# Mutating a minibinder against very short patch repair endonuclease

The target is very short patch repair endonuclease, a DNA repair enzyme, from an unclassified Mesorhizobium; the sequence may cover only one domain.

Target sequence: MMTSRSEAMDAGVSARMRKQRVADTQAETLVRTALFAVGIRYRKHWPVPGRRRRTIDIAMPGRKLAIFIDGCFWHGCEVHKTVPRSNEAWWRAKLDENRRRDHETTELLVGQGWKVLRFWEHDRSSEVVAAVIRSISEMDAYNG

The binder is a helical protein of 70 residues.

Starting design: MSLADEFLSIFDSKEEAKKVAATAFDNAMEDIKDGNYDKEVSLNLLKILLGLNGGDDKKADEVFEKLKKQ

Here is the predicted structure of the unmutated complex.
Amino acid sequence: MMTSRSEAMDAGVSARMRKQRVADTQAETLVRTALFAVGIRYRKHWPVPGRRRRTIDIAMPGRKLAIFIDGCFWHGCEVHKTVPRSNEAWWRAKLDENRRRDHETTELLVGQGWKVLRFWEHDRSSEVVAAVIRSISEMDAYNG
Amino acid sequence: MSLADEFLSIFDSKEEAKKVAATAFDNAMEDIKDGNYDKEVSLNLLKILLGLNGGDDKKADEVFEKLKKQ
């Protein structure tokens, strides 16, 4: 029998997770909008080669450029991290696992010749776009 | 900060942002014809254009769906 205490805590956690998911979508979409507007073509949610359950938020496969916009909650941003009080140890282990997976994904992509840029959802979109454009310019000059 | 304000922050002027957004929206609508379009980006561009031109973006979804049918 699951207790009503557990059900109430699950509801509070679920609300926080829904809010964070919406914020992640908005931040990523704004960056994609800006990139599209300045003429940069991309693929969204592109599969990581060799890891079919992992995706690159914004990918340029021809350039091997991978861009991640990490949600502050799910990826353990040091500035905004909030650990739910219910099952705190479990949530801390979950966040640590996510950070480890982020690191593994980056290493895998780099080992396959990808350049990887990681940003937080709280980073300013103008700065993210400028960094992406600068990276593309450097890649084109180096390979051109 | 509104979506239009965030978009404007990327550019040196409102006039530049308007031109870029308008061209980008036209390109996004052309992508619909090819079946390869980012709906979220397309809708955002419409909302940005409405906001930058003093319009109300609350009905952007309805306007967007009508434009797709043309």

The site centers on the target helix bearing Thr29, Leu30, Arg32, Thr33, Phe36, Ala37 and Val38, flanked by Tyr42, Lys44 and Ser126. All structures and outcomes here come from computer predictions, with no laboratory measurement behind them. Each trial mutates the baseline, the best design so far, and is compared with it. Mutated residues belong to the binder, and their contact partners to the target.

## Trial 1: I10Q and A28P

Ile10, in helix 1, rests against target Ser126, and Ala28, in helix 2, against Phe36. The pair brings a large predicted loss and is discarded. No reliable binding pose emerges. Glutamine makes a nonpolar contact polar and proline disrupts helices, so either could be responsible.

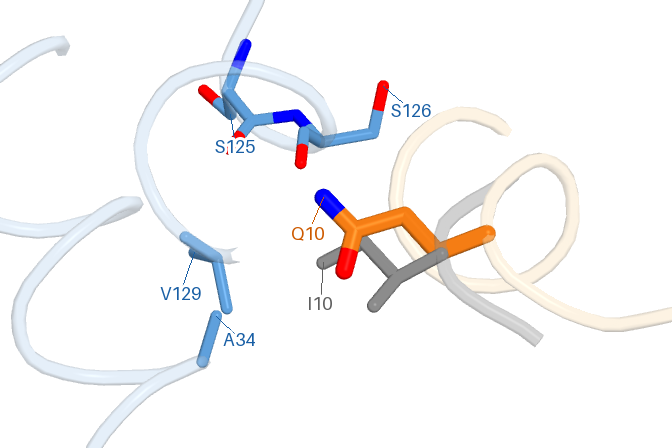
I10Q overlaid on the baseline pose near target Ala34, Ser125, Ser126 and Val129, with the old side chain gray, the new one orange and target residues blue. Dashes in these pictures mark polar contacts in a single prediction; the text goes by what most predictions agree on, which may be fewer bonds.

## Trial 2: D31R, V41L and L45E

Asp31 in helix 2 grazes target Phe36. In helix 3, Val41 sits against Arg32, Thr33 and Phe36, and Leu45 against Thr33 and Phe36. This variant is a much poorer predicted binder and is dropped. Its placement is uncertain, perhaps because leucine fits Val41's space badly or glutamate puts charge against an aromatic ring.

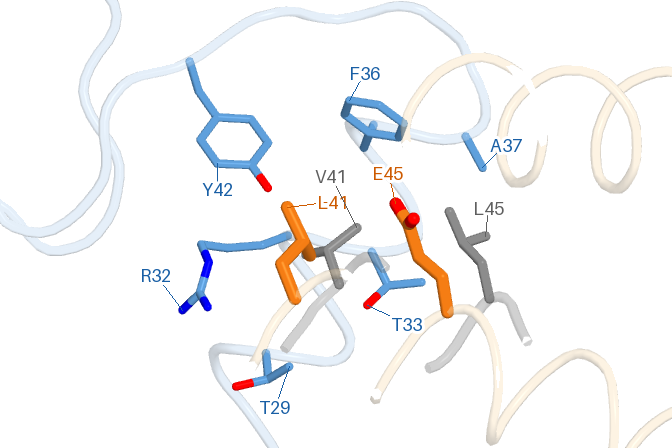
V41L and L45E overlaid on the baseline pose near target Arg32, Thr33 and Phe36.

## Trial 3: S9D and A24G

Ser9 in helix 1 only brushes target Ser126, while Ala24 in helix 2 lies against Phe36 and Ala37. The variant outperforms in silico and becomes the baseline. Asp9 now rests on Ser126 and hydrogen-bonds to it, Gly24 scarcely reaches the target, and binder Asp38 loses a hydrogen bond to Tyr42. The new polar contact may explain the gain, although glycine could also let the helices settle differently.

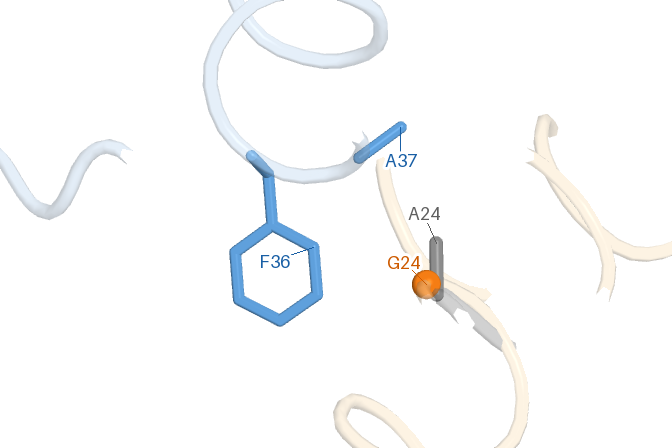
A24G beside target Phe36 and Ala37.

## Trial 4: E6Y and E40A

Glu6 in helix 1 leans on target Leu30, and Glu40 in helix 3 forms a salt bridge with Arg32. Predicted binding is essentially unchanged, so the baseline stays. Tyr6 hydrogen-bonds to the Leu30 backbone and contacts Leu30, Ala34 and Ser125. Ala40 gives up the salt bridge, and binder Ile10 loses contact with Val129. These changes may cancel, or matter little.

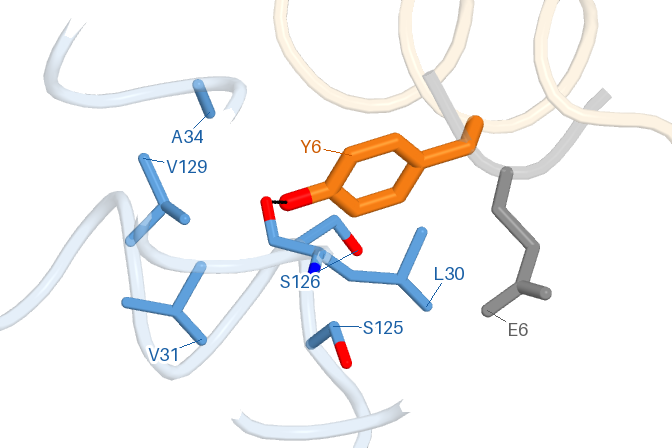
E6Y near target Leu30, Ala34 and Ser125.

## Trial 5: A28M, E30K and G51A

Ala28 touches target Phe36, whereas Glu30 in helix 2 and Gly51 in helix 3 have no lasting target contact. Together the mutations are expected to help, and all are carried forward. Met28 still meets Phe36, Lys30 and Ala51 remain off the interface, and binder Asp9 packs less against Ser126. Methionine may cover the ring better and alanine may steady helix 3, but their effects are not separated.

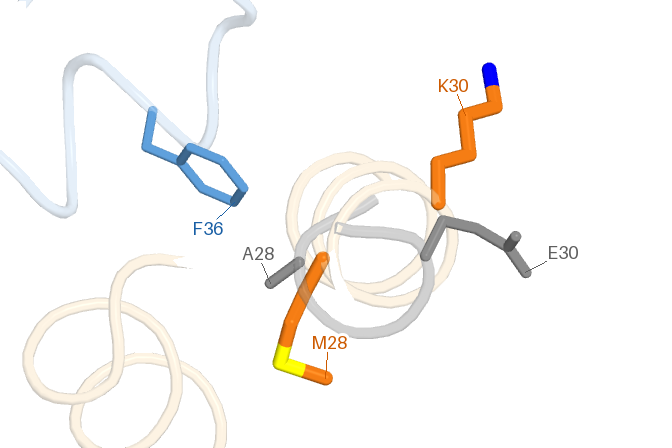
A28M and E30K, with target Phe36.

## Trial 6: V20T, D31P and E40H

Val20 in helix 2 contacts target Ala37 and Val38. In this baseline Asp31 forms a salt bridge with Arg41, and Glu40 with Arg32. The variant underperforms badly in silico and is rejected. It has no dependable pose. Proline within helix 2 is a plausible cause, as are the removal of acidic groups and a hydroxyl facing nonpolar residues.

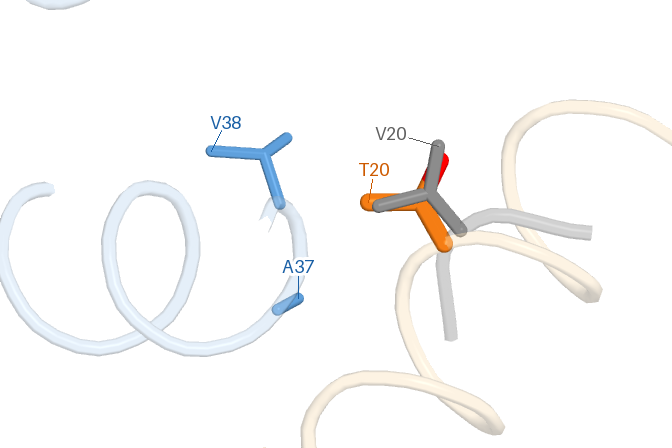
V20T overlaid on the baseline pose beside target Ala37 and Val38.

## Trial 7: E6K and N27R

Glu6 lies on target Leu30, and Asn27 in helix 2 on Phe36. The outcome is a predicted tie, and neither mutation is kept. Lys6 retains the Leu30 contact despite its reversed charge. Arg27 contacts Phe36 and Gly39 and hydrogen-bonds to the Phe36 backbone, but repulsion from nearby target Arg41 may offset that benefit.

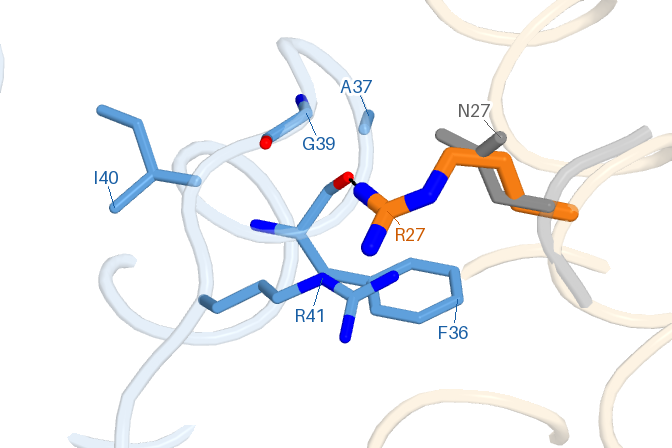
N27R near target Phe36, Gly39 and Arg41.

## Trial 8: E6K, I10P and G24A

Glu6 contacts target Leu30, Ile10 contacts Ser126 and Val129, and Gly24 skims Phe36 and Ala37. The combination is expected to hurt greatly and is set aside. The binder cannot be placed with confidence. Because Lys6 and Ala24 were tolerated in earlier designs, the likeliest cause is Pro10, which would remove isoleucine's packing and distort helix 1.

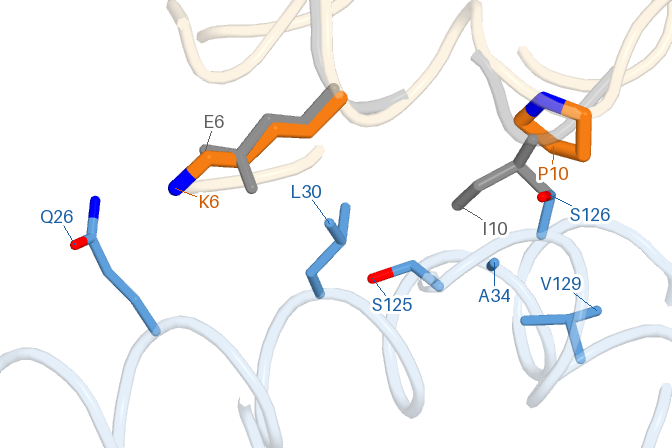
I10P and E6K overlaid on the baseline pose near target Leu30, Ser126 and Val129.

## Trial 9: D38Q

Asp38, in the loop between helices 2 and 3, forms salt bridges with target Arg32 and Lys44 and packs against Lys44. The mutant is a poorer predicted binder, so aspartate stays. Gln38 hydrogen-bonds to Arg32 and Tyr42 and rests on Tyr42. Neutral hydrogen bonds apparently cannot replace a negative charge between these basic residues.

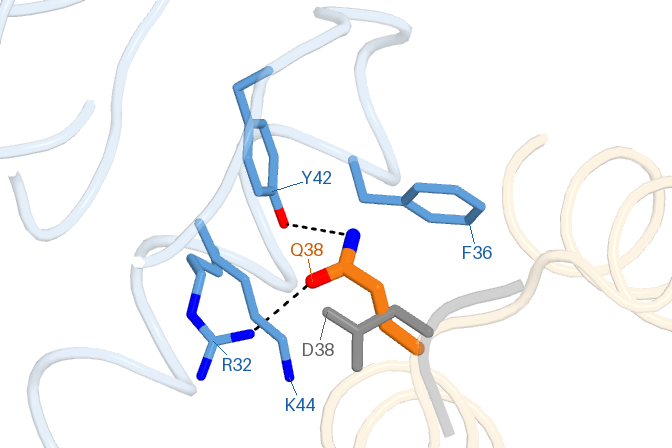
D38Q among target Arg32, Tyr42 and Lys44.

## Trial 10: I10A, V41A and I48L

Ile10 meets target Ser126 and Val129, Val41 meets Arg32, Thr33 and Phe36, and Ile48 in helix 3 lightly touches Thr33. A large predicted loss follows, leaving the baseline in place. No convincing pose is found. The alanines probably strip away too much nonpolar surface, though no single mutation can be blamed.

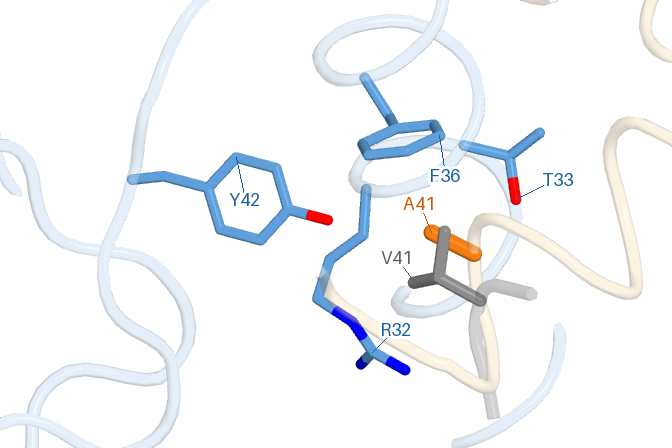
V41A near target Arg32, Thr33 and Phe36.

## Trial 11: E6Q, F7K and D31N

Glu6 touches target Leu30, its neighbor Phe7 lies on Ala37, and Asp31 pairs with Arg41. In silico, the variant underperforms by a wide margin and is not retained. Its binding mode is unresolved. Position 6 has accepted other residues, so suspicion falls on the charged lysine replacing an aromatic ring, or on the lost Asp31 charge.

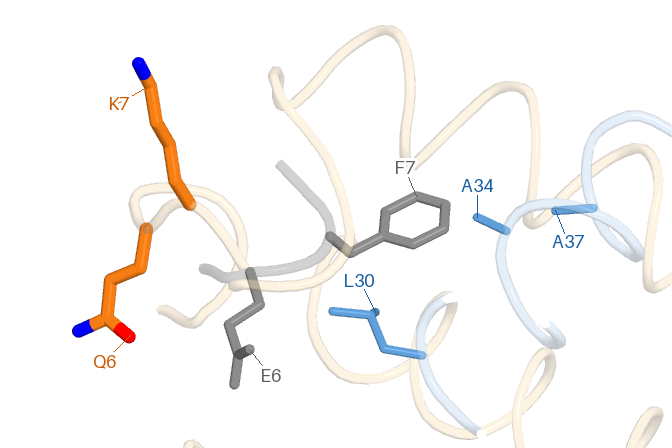
E6Q and F7K overlaid on the baseline pose near target Leu30, Ala34 and Ala37.

## Trial 12: D12G

Asp12, in the loop after helix 1, makes no consistent contact with the target. The mutation yields a predicted gain and joins the baseline. Gly12 makes no contact either, but adjacent binder Phe11 now reaches target Ala34. Glycine's backbone freedom may ease the turn and let that ring seat better.

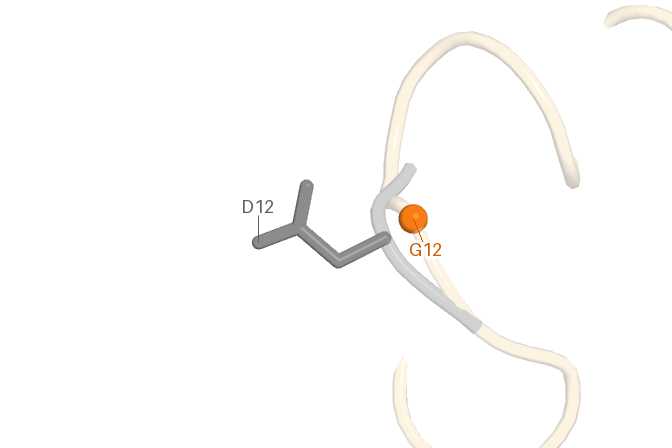
D12G, with no target residue close enough to be drawn.

## Trial 13: D38P

Asp38 bridges to target Arg32 and Lys44. Proline here is expected to hurt severely and is rejected. No trustworthy pose remains. Like glutamine, proline removes the charge, and its restriction of the loop backbone may explain the larger loss.

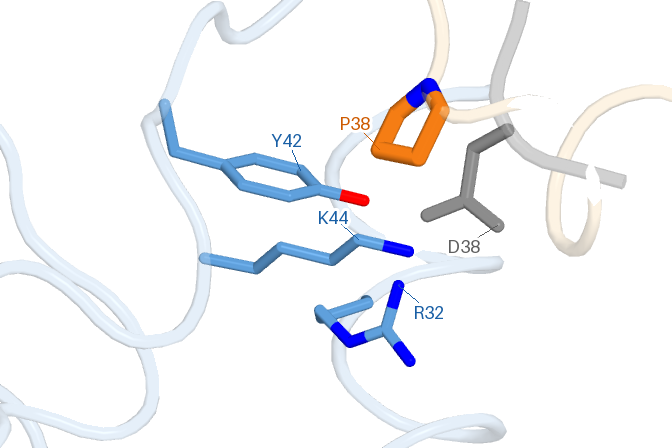
D38P overlaid on the baseline pose near target Arg32, Tyr42 and Lys44.

## Trial 14: T23Y and G24V

In helix 2, Thr23 just reaches target Ala37, and Gly24 lightly touches Phe36 and Ala37. The result is a far poorer predicted binder, and the baseline holds. With the pose uncertain, crowding is only an inference: both replacements add bulk where the helices approach closely.

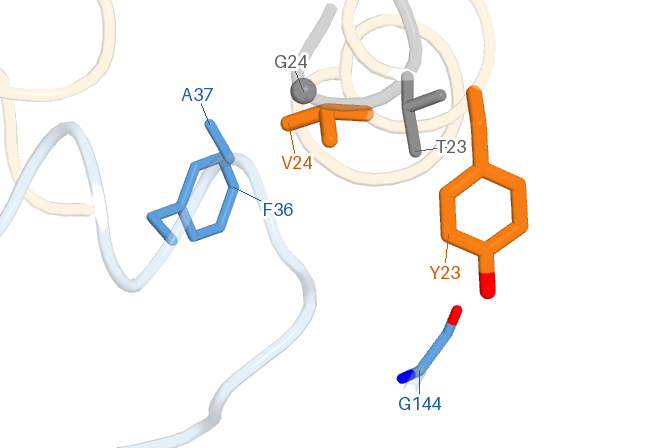
G24V and T23Y near target Phe36 and Ala37.

## Trial 15: Y37F, V41K and L45N

Binder loop residue Tyr37 has no persistent target contact. Val41 lies against target Arg32, Thr33 and Phe36, and Leu45 against Phe36. These mutations produce a large predicted loss and are abandoned. The complex has no well-defined pose. Lysine and asparagine probably spoil the nonpolar face covering Phe36, and Lys41 may also repel target Arg32.

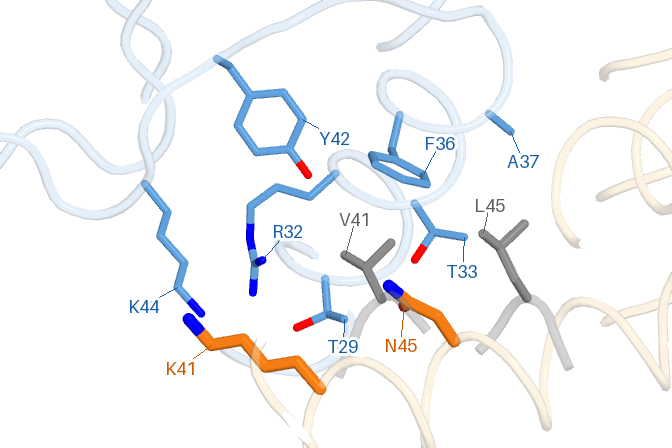
V41K and L45N overlaid on the baseline pose near target Arg32, Thr33 and Phe36.

## Trial 16: E6L, D31V and N44L

Glu6 rests on target Leu30, and Asp31 now on Phe36. Asn44 in helix 3 packs against Thr33 and hydrogen-bonds to it. The variant strongly underperforms in silico and is dropped. No credible pose is obtained. Leucine cannot supply the side-chain hydrogen bond to Thr33, a possible cause, although Val31 could also contribute.

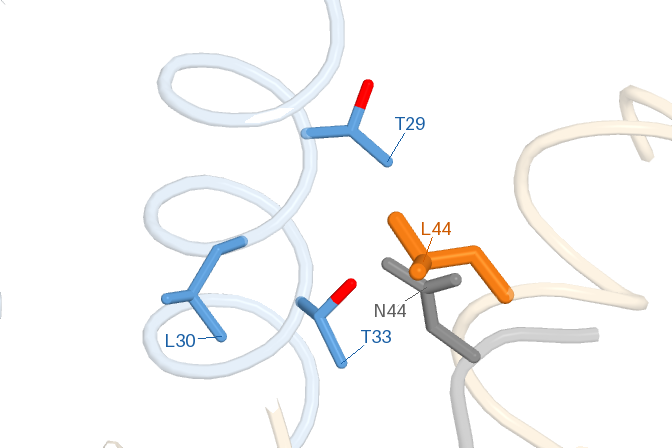
N44L overlaid on the baseline pose near target Thr29, Leu30 and Thr33.

## Trial 17: E40D, L45M and L49Y

Glu40 pairs with target Arg32, Leu45 touches Phe36, and Leu49 in helix 3 has no regular target contact. The set is expected neither to help nor to hurt, and is not adopted. The shorter Asp40 loses the salt bridge and only grazes Thr25 and Thr29. Met45 contacts Ala37 instead of Phe36, Tyr49 stays off the interface, and binder Ile10 loses contact with Leu30. As in trial 4, the Glu40 salt bridge appears dispensable, and methionine seems an adequate nonpolar substitute for leucine.

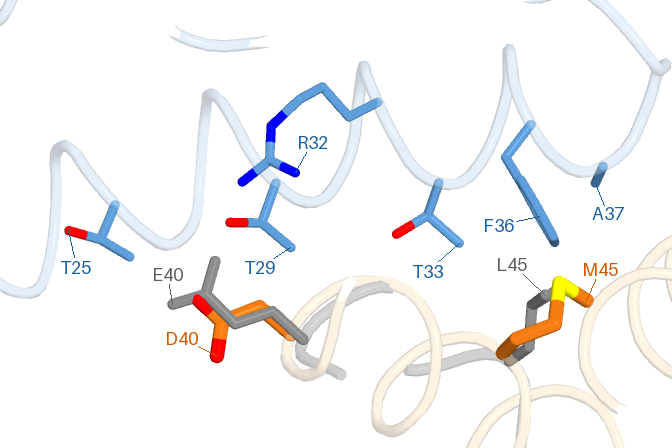
L45M and E40D near target Thr29, Arg32, Phe36 and Ala37.

## Trial 18: V41P

Val41 nestles against target Arg32, Thr33 and Phe36. Proline gives a much poorer predicted binder, so valine remains. Pro41 keeps only the Phe36 contact. Binder Gly24 gains a backbone hydrogen bond with Ala37, but Asn27 leaves Phe36 and Asp38 loses its salt bridges to Arg32 and Lys44. Poorer packing and a disturbed helix 3 probably displace the neighboring loop.

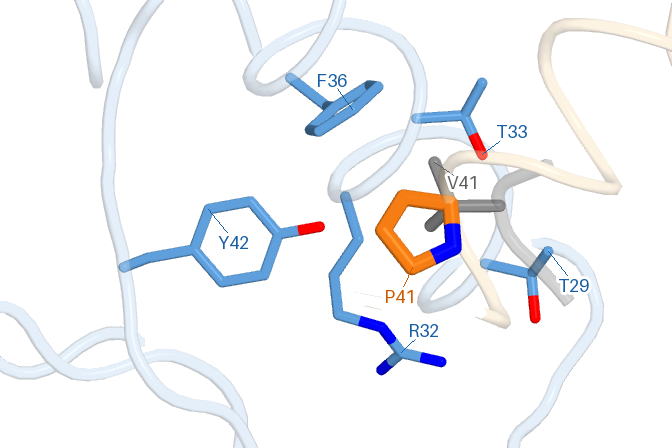
V41P near target Arg32, Thr33 and Phe36.

## The final design

The best design, from trial 12, carries S9D, D12G, A24G, A28M, E30K and G51A. It is a far better predicted binder than the start, with a confidently modelled interface.

Final design: MSLADEFLDIFGSKEEAKKVAATGFDNMMKDIKDGNYDKEVSLNLLKILLALNGGDDKKADEVFEKLKKQ

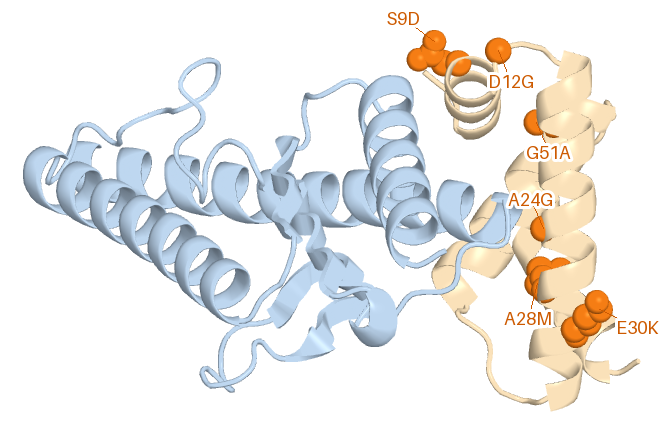
The whole final complex, with the target pale blue, the binder pale orange and side chains that differ from the start as orange spheres.

## What the target wants

The predictions favor a nonpolar binder face along the target helix. Binder Val41, Leu45 and Met28 surround target Phe36, supported by Asn27 and Asp31, while Phe7, Ile10, Phe11 and Val20 cover the stretch from Leu30 to Val38. Ile10 also reaches Ser125, Ser126 and Val129. Every variant replacing binder Val41 or Ile10 shows a large predicted loss, though only V41P is tested alone.

Among polar contacts, the clearest preference is for aspartate at binder position 38, facing target Arg32 and Lys44. The final model also places Asn44 on target Thr33, and Asp9 in a hydrogen bond with Ser126 and a salt bridge with Arg124. A small residue appears to suit binder position 24, and glycine is favored at loop position 12. Positions 6 and 40 seem more permissive.

The predictions argue against proline in the interface helices or at position 38, polar or charged replacements on the nonpolar face, and added bulk around positions 23 and 24. Most of these warnings rest on combined mutations, so they apply more firmly to regions than to single residues.